The target is L-fuculose phosphate aldolase from Bacillota.

Target sequence: MEMLLLKVKQMVVEYGEKIVKEGLVVATWGNLSARNCKDDVFVITPSGMNYTMLEPDDIVEVDLEGRPLTLNRKPSVETPLHAAIYRARPDVRAIIHTHSTNASACAAARVEIPCIMEDMAAMVGGPVKVAKYAPSGSQELAKNAVEALGDRNAVLLANHGVVAVGRDLAEAFKVCLVVEKSAEIFLKSKIAGNPVPLTEGEVKFIRDFYLNSYGQR

Starting nanobody, numbered sequentially along the chain: QVQLVETGGGLVQAGGSLRLSCAASGNYFRIETMGWFRQAPGKQRELVAAIARDGRTEYADSVKGRFTISRDNTKGSVYLQMNSLKPEDTAVYYCAALEPLEGGPFNLYWGRGTQVTVSS

This is the structural model for those sequences.
Amino acid sequence: MEMLLLKVKQMVVEYGEKIVKEGLVVATWGNLSARNCKDDVFVITPSGMNYTMLEPDDIVEVDLEGRPLTLNRKPSVETPLHAAIYRARPDVRAIIHTHSTNASACAAARVEIPCIMEDMAAMVGGPVKVAKYAPSGSQELAKNAVEALGDRNAVLLANHGVVAVGRDLAEAFKVCLVVEKSAEIFLKSKIAGNPVPLTEGEVKFIRDFYLNSYGQR
Amino acid sequence: QVQLVETGGGLVQAGGSLRLSCAASGNYFRIETMGWFRQAPGKQRELVAAIARDGRTEYADSVKGRFTISRDNTKGSVYLQMNSLKPEDTAVYYCAALEPLEGGPFNLYWGRGTQVTVSS
Repeated sequence: MEMLLLKVKQMVVEYGEKIVKEGLVVATWGNLSARNCKDDVFVITPSGMNYTMLEPDDIVEVDLEGRPLTLNRKPSVETPLHAAIYRARPDVRAIIHTHSTNASACAAARVEIPCIMEDMAAMVGGPVKVAKYAPSGSQELAKNAVEALGDRNAVLLANHGVVAVGRDLAEAFKVCLVVEKSAEIFLKSKIAGNPVPLTEGEVKFIRDFYLNSYGQR
Repeated sequence: QVQLVETGGGLVQAGGSLRLSCAASGNYFRIETMGWFRQAPGKQRELVAAIARDGRTEYADSVKGRFTISRDNTKGSVYLQMNSLKPEDTAVYYCAALEPLEGGPFNLYWGRGTQVTVSS
């Protein structure tokens, strides 16, 4: 049990470094969380720490109400957001919140990212919708994010950033990359012409394939 | 590469039946999911039915109870039995298939389509 939580914390540290390397965060403003076989506990990055300096002992254990179970560090201010998603989505075992540039541009414009790419259909399952504005750390933001997320794997937070989810950190990280790429392509496609989204049926066909038949499960 | 060829379309009276067939050729053993889409004039192409390699199926609400999808994995074939046809079922029907690629994206294959016309 202790060794299994240590491995989850090690993965959070590893993916914290990956999101910095990929330029998905500004300063220390992102956060990551994951849970393993226990649905009533997750581990989350601490508030205000440099991700390249994190060690597993810095990662905070919290319950599904967002209450810290360890006293090592103060958890991310966005802990209520992560907790609410885990409560609403039993299938989600990892959450990454980033401020990546093109996705954040769509969040600032309060414009959803339509499902214009096949890898987005697989990885996200539909458009990346915009959650209504609310202050960071609030229960209102958490509620708005869950509503806009739905059964998809990504959501924009109005004037704030983006949240990606997955069945593990590797999948959530790939969602981050796909959403950022898709946001850039979307913005550029509007300059080049008129983006043409996949139909709902095409998205469902690809998404169901991905969830049940394809890849690293 | 995989090619998909649909057969079995045609003209049928309302209340009648048709069976569509789709044959895959080429390297089709890696196809995991097959399905049928349709597109009526002036409408978006919609998913009608899908079937996974393990036999799990999905149907559009408008066709549940009337249409049955099946597949033969050894032949790389998928079938759509369409019963109790209505004029609203008039469309071009397309076979589709999804092939996973190791470590990466997938391939989505489309057939050329077959016309189904249901007269009142």

All structures and changes in binding described here are computed predictions, not measurements.

The first design carries Glu99Tyr in the binder's CDR3, where the glutamate only grazes target Phe209. In this variant, the predicted bond with the target is weaker than in the starting nanobody, which remains the working design. Tyr99 finds no lasting contact. So little interface is lost that the contacts do not explain the drop.

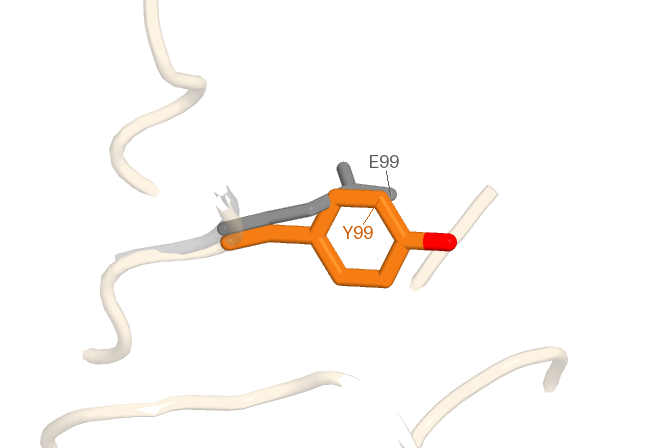
Glu99Tyr, with the old side chain gray and the new one orange; target residues, blue in close-ups, are too distant to be drawn here. These views use one predicted model apiece and draw its polar contacts as dashes; the text goes by what most predictions agree on, which may be fewer bonds.

Thr33Ser + Gly104Ser changes a CDR1 threonine resting on target Phe205 and Phe209, and a CDR3 glycine whose backbone hydrogen-bonds to target Tyr214. If these replacements go ahead, the working design is expected to be roughly matched as a binder, so it stays unchanged. Ser33 keeps both phenylalanine contacts, while Ser104 only brushes Tyr214. The threonine's methyl group and that hydrogen bond may both be dispensable, unless their effects cancel.

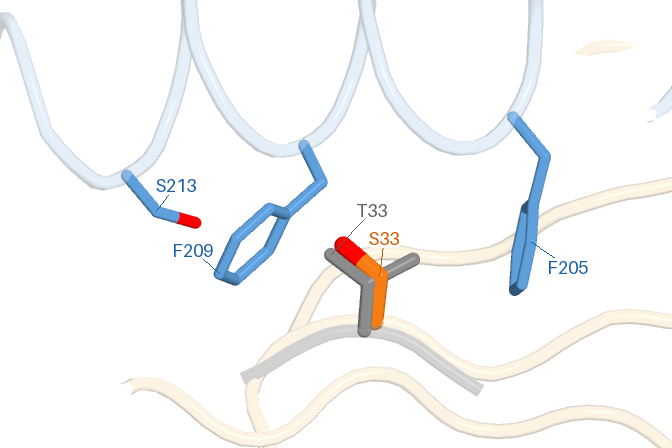
Thr33Ser beside target Phe205, Phe209 and Ser213.

Leu98Ile alters a CDR3 residue lying against target Phe205, Ile206 and Phe209. Following this replacement, the complex is predicted to be more stable, and the variant becomes the working design. Ile98 touches the same residues. Branching nearer the backbone may fit this hydrophobic helix face better or steady the base of the loop.

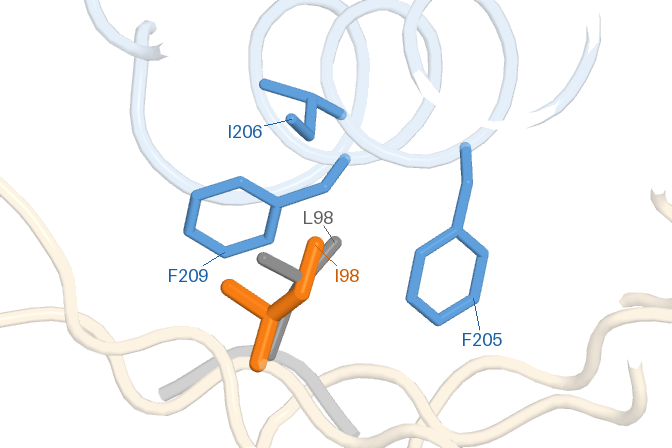
Leu98Ile with target Phe205, Ile206 and Phe209.

Next is Thr33Val + Gly35Asp + Arg56Leu + Ile98Tyr. Binder Thr33 and Ile98 both meet target Phe205 and Phe209, Gly35 in CDR1 skims Phe205, and Arg56 in CDR2 leans on target Asn212. Should the binder carry all four, its predicted affinity falls sharply, and the set is dropped. No reliable bound structure emerges. A charge or a bulky ring beside the target's phenylalanines could be responsible, but no replacement is isolated.

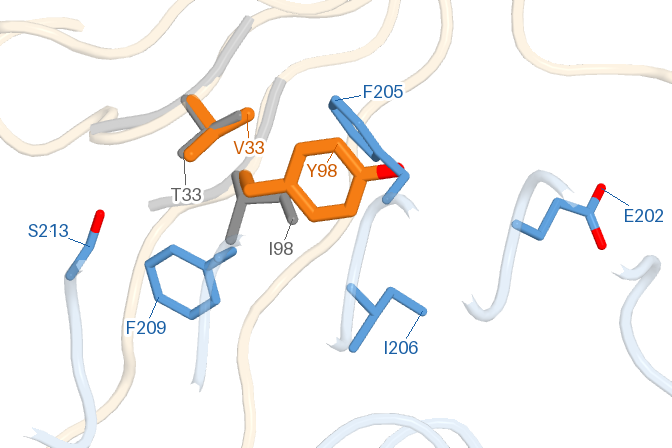
Ile98Tyr and Thr33Val, laid onto the earlier design's pose, with target Glu202, Phe205, Ile206, Phe209 and Ser213.

Glu32Asp + Phe106Tyr involves two loops. In CDR1, Glu32 touches target Phe209 and hydrogen-bonds to Ser213; in CDR3, Phe106 sits among target Glu118, Ala122, Ile206 and Phe209. This mutant is predicted to bind less avidly than the working design and is set aside. Asp32 keeps the hydrogen bond. Tyr106 gains one to the Glu118 backbone but no longer rests on Ala122, while binder Leu47 and Ile98 lose target Phe205 and Ile206, respectively. The added hydroxyl may displace the ring from a snug site, though Asp32 could contribute.

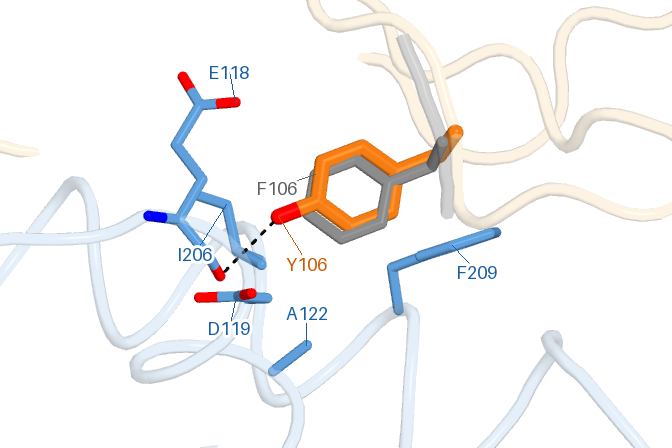
Phe106Tyr among target Glu118, Asp119, Ala122, Ile206 and Phe209.

Thr33Asn + Arg56Ile + Ile98Leu + Gly104Asn changes the two residues on target Phe205 and Phe209, the arginine on target Asn212 and the glycine bonded to target Tyr214. In the prediction, the binder bearing them sticks far worse than the working design, which stands. Asn33 and Leu98 retain their partners, but Ile56 loses touch, Asn104 hardly reaches Tyr214, and binder Leu47 leaves Phe205. Undoing the favorable isoleucine probably accounts for part of the cost, and a polar amide against aromatic rings may add to it.

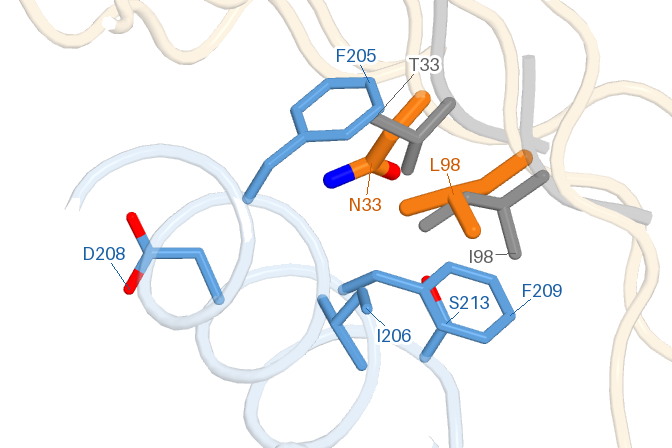
Ile98Leu and Thr33Asn with target Phe205, Ile206, Asp208, Phe209 and Ser213.

Leu101Ile replaces a CDR3 leucine that now has only glancing contact with target Tyr214. In this variant, the computed bond is about as strong as in the working design, which keeps its leucine. Ile101 makes no persistent contact, suggesting that side-chain branching matters little here.

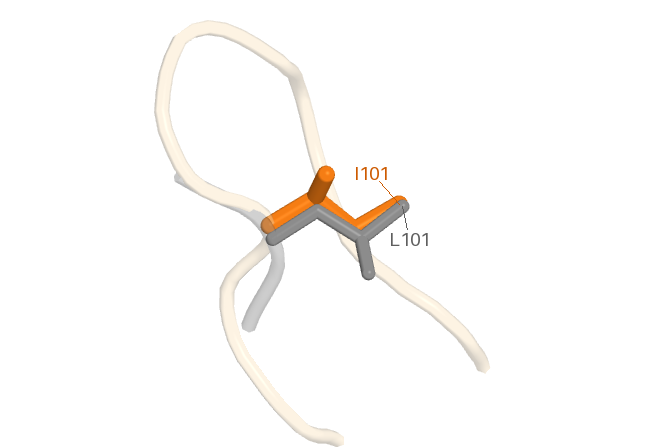
Leu101Ile, with no target residue near enough to draw.

Thr33Met + Met34Phe + Gly35Met + Pro100Trp enlarges four residues. Thr33 lies on target Phe205 and Phe209, its CDR1 neighbors Met34 and Gly35 just reach Phe205, and Pro100 in CDR3 sits against target Phe209 and Tyr214. If this set goes ahead, the working design is expected to remain the better binder by far, so it is retained. The variant cannot be placed on the target with confidence. The combined bulk plausibly overfills the space around the target's aromatic rings.

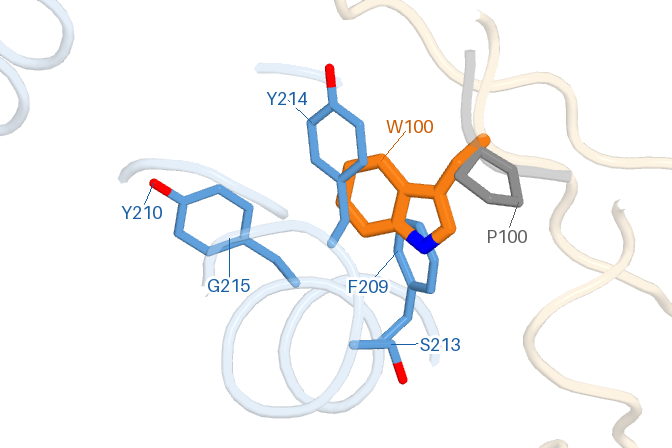
Pro100Trp, laid onto the earlier design's pose, with target Phe209, Tyr210, Ser213, Tyr214 and Gly215.

Glu32Phe + Ala52Leu + Glu58Asp + Ile98Ala spans all three loops. Glu32 contacts target Phe209 and Ser213, and Ile98 covers target Phe205, Ile206 and Phe209. In CDR2, Ala52 has no steady partner, while Glu58 forms a salt bridge with target Lys204 near the like-charged Asp208. Following these replacements, the modelled complex is more stable, and all four enter the working design.

Phe32 lies across target Phe209, Asn212 and Ser213, and Leu52 reaches Asn212. Asp58 keeps both the salt bridge and the acidic neighbor. Ala98 holds only Phe209, but binder Leu108 picks up Ile206. Added packing around Asn212 may outweigh the smaller side chain at 98, though the credit cannot be divided.

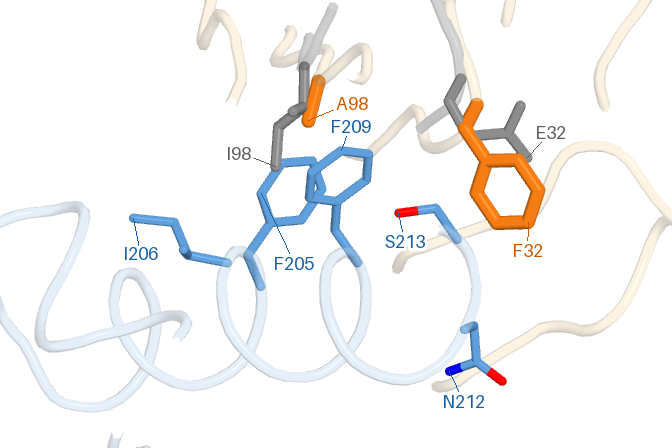
Glu32Phe and Ile98Ala with target Phe205, Ile206, Phe209, Asn212 and Ser213.

Gly104Lys + Phe106Lys puts two positive charges in CDR3, where Gly104 brushes target Tyr214 and Phe106 nestles against target Glu118, Ala122, Ile206 and Phe209. Should the binder carry this pair, its computed affinity drops steeply, and neither is kept. There is no trustworthy bound arrangement to inspect. Despite the nearby target acids, lysine is probably a poor substitute for a ring in this largely nonpolar site, and Lys104 may also interfere.

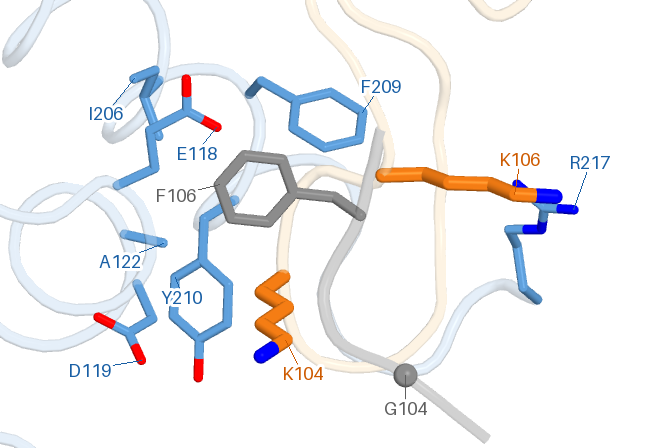
Phe106Lys and Gly104Lys with target Glu118, Asp119, Ala122, Ile206, Phe209, Tyr210 and Arg217.

Glu99Leu again replaces the CDR3 glutamate at the fringe of target Phe209. The mutant is expected to bind less avidly than the working design and is discarded. Leu99 touches Phe209 just as lightly, so the contacts offer no explanation. The glutamate may instead support the loop's shape or suit a position exposed to water.

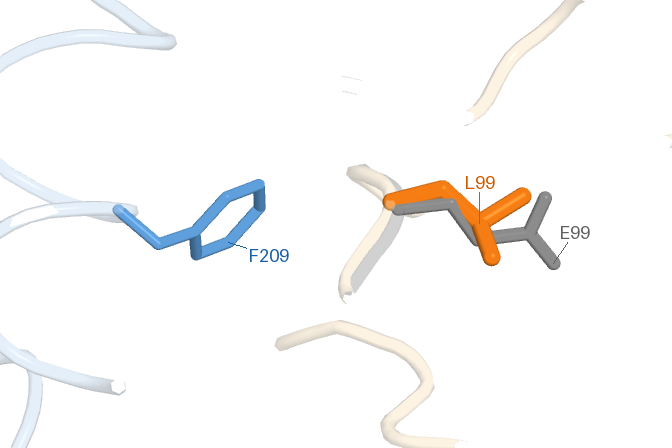
Glu99Leu near target Phe209.

Glu102Pro + Gly104Phe changes a CDR3 glutamate with no regular target contact and the glycine that skims target Tyr214. The binder bearing both is predicted to stick better than the working design and takes its place. Pro102 remains out of contact, whereas Phe104 settles onto target Asp119, Ala122, Met123 and Tyr210. Elsewhere, binder Leu52 gains target Asp208, binder Asp54 hydrogen-bonds to target Asn212, and binder Ala98 reaches target Phe205, although binder Phe32 loses its contacts. Covering a new, partly hydrophobic patch is the likeliest benefit, but proline may also help by stiffening the loop.

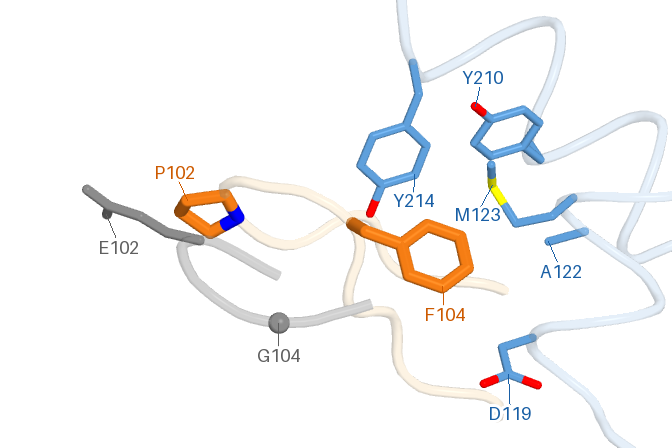
Gly104Phe and Glu102Pro, with the old binder laid onto the new pose, beside target Asp119, Ala122, Met123, Tyr210 and Tyr214.

Leu52Tyr + Phe106Leu replaces the CDR2 leucine on target Asp208 and Asn212, and the CDR3 ring on target Glu118, Ala122, Ile206 and Phe209. In this variant, the predicted bond is far weaker than in the working design, which carries on. Its position on the target is uncertain. Leucine may underfill the site at 106, tyrosine may crowd the helix at 52, or both.

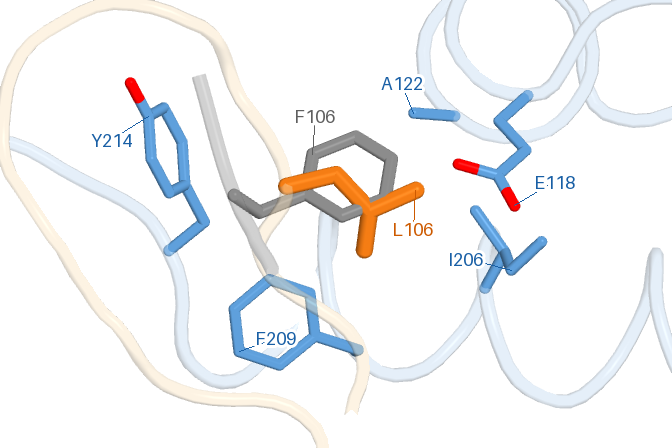
Phe106Leu with target Glu118, Ala122, Ile206, Phe209 and Tyr214.

Ala98Pro changes the alanine at the base of CDR3, which touches target Phe205 and Phe209. If it goes ahead, the working design is predicted to be much the better binder, so alanine stays. Pro98 keeps both partners; binder Arg53 and Asp54 add contacts with target Asn212, and binder Pro102 meets Phe209. However, binder Phe37, Leu47 and Ala96 lose target Gly201, Lys204 and Phe205, respectively. Proline restricts the backbone and lacks an amide hydrogen, so it may distort the strand and unseat one end of the interface.

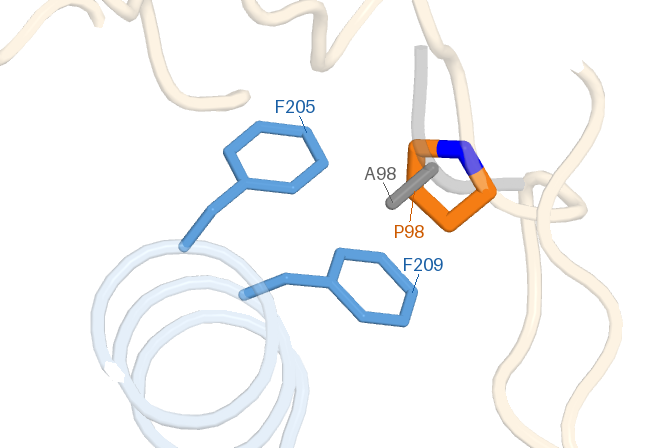
Ala98Pro against target Phe205 and Phe209.

Leu52Ser + Asp54Glu + Arg56Lys + Leu101Ile falls mostly in CDR2. Leu52 rests on target Asp208 and Asn212, Asp54 hydrogen-bonds to that asparagine and Arg56 grazes it, while the Leu101 backbone bonds to target Tyr214. Following these replacements, the computed complex is less stable, and none is adopted. Ile101 preserves the backbone bond, but Ser52 scarcely reaches Asn212, Glu54 and Lys56 disengage, and binder Phe104 loses target Tyr210. A looser hold around Asn212 is a likely cause.

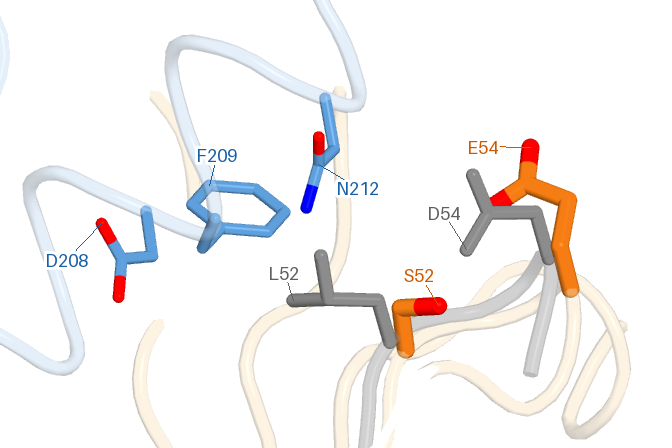
Leu52Ser and Asp54Glu with target Asp208, Phe209 and Asn212.

Leu52Pro + Arg56Lys + Phe104Gly + Pro105Gly alters two CDR2 residues by target Asn212, the ring on target Asp119, Ala122, Met123 and Tyr210, and a CDR3 proline whose backbone bonds to target Tyr214. Should the binder carry them, its expected affinity falls a long way, leaving the working design in place. Pro52 holds only Asn212, Gly104 merely brushes Tyr214, Lys56 and Gly105 have no stable partners, and binder Pro100 loses Tyr214. Removing the ring while making the loop more flexible probably explains much of this.

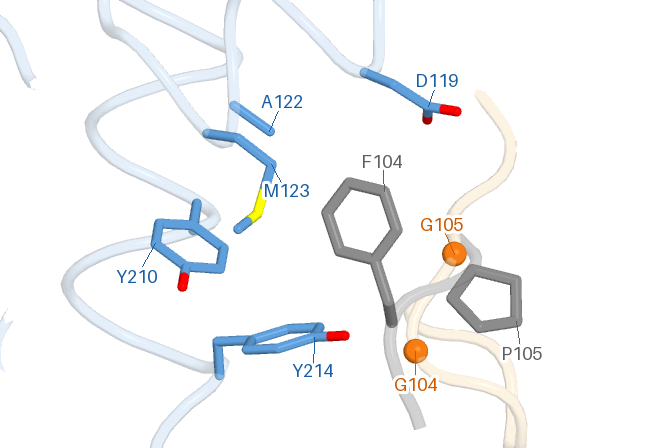
Phe104Gly and Pro105Gly with target Asp119, Ala122, Met123, Tyr210 and Tyr214.

Gly35Ser + Pro105Tyr replaces the CDR1 glycine just touching target Phe205 and the proline bonded to target Tyr214. By prediction, this mutant should bind less avidly than the working design, and it is not carried forward. Ser35 now presses on Phe205 and Tyr105 keeps the backbone bond, but binder Ala50 loses Phe205 and binder Phe104 loses target Met123. Either replacement may nudge its neighbors out of place.

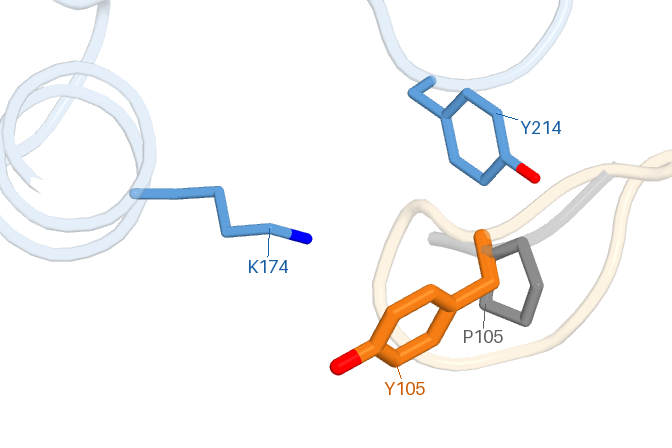
Pro105Tyr with target Lys174 and Tyr214.

Glu99Trp puts an indole ring where the binder's glutamate lightly touches target Phe209. The binder bearing it is modelled to stick far worse than the working design, so glutamate stays. Trp99 still only grazes Phe209. Binder Leu108 gains target Phe205, but binder Leu101 and Pro105 lose their backbone bonds to target Tyr214, and binder Phe104 leaves target Tyr210. This suggests that position 99 acts through the conformation of CDR3.

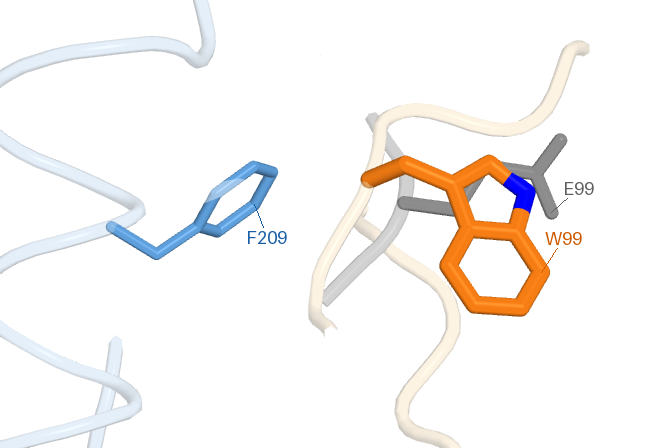
Glu99Trp near target Phe209.

The best design overall is the starting nanobody with Glu32Phe + Ala52Leu + Glu58Asp + Leu98Ala + Glu102Pro + Gly104Phe. It is predicted to bind far better than the start, and its interface is modelled with confidence.

Final sequence: QVQLVETGGGLVQAGGSLRLSCAASGNYFRIFTMGWFRQAPGKQRELVAAILRDGRTDYADSVKGRFTISRDNTKGSVYLQMNSLKPEDTAVYYCAAAEPLPGFPFNLYWGRGTQVTVSS

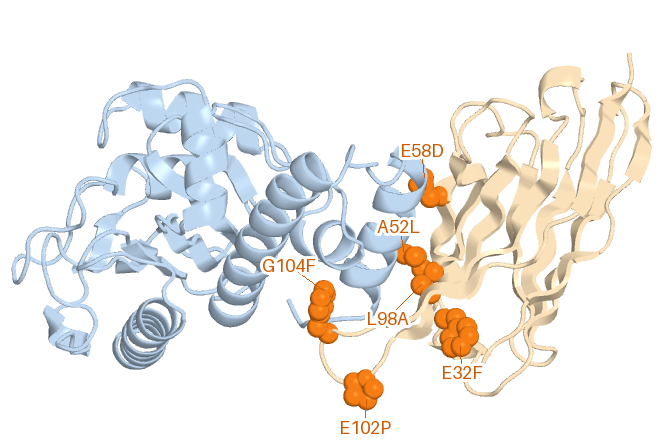
The whole final complex, with the target pale blue, the binder pale orange and side chains that differ from the start as orange spheres.

The predictions favor a binder that cradles the target helix bearing Phe205, Ile206 and Phe209 with compact residues: Thr33, Gly35, Ala50, Ala96, Ala98 and Pro100. At binder position 98, isoleucine beats leucine, while alanine succeeds as part of a group. They also favor phenylalanine at binder positions 104 and 106, bridging from that helix to the patch around target Ala122, and a CDR3 shape that lets the backbone at 101 and 105 hydrogen-bond to target Tyr214.

Around this core, the preferred design holds target Asn212 with Leu52 and Asp54, lays framework Phe37 and Leu47 against the helix, and makes salt bridges from binder Arg45 and Asp58 to target Glu202 and Lys204, respectively.

The clearest things to avoid are proline at 98 and large hydrophobic side chains in place of Glu99, each predicted to weaken binding alone. Designs that enlarge binder Gly35 or replace Leu52, Pro105 or Phe106 also fare worse, although that evidence comes only from combined replacements.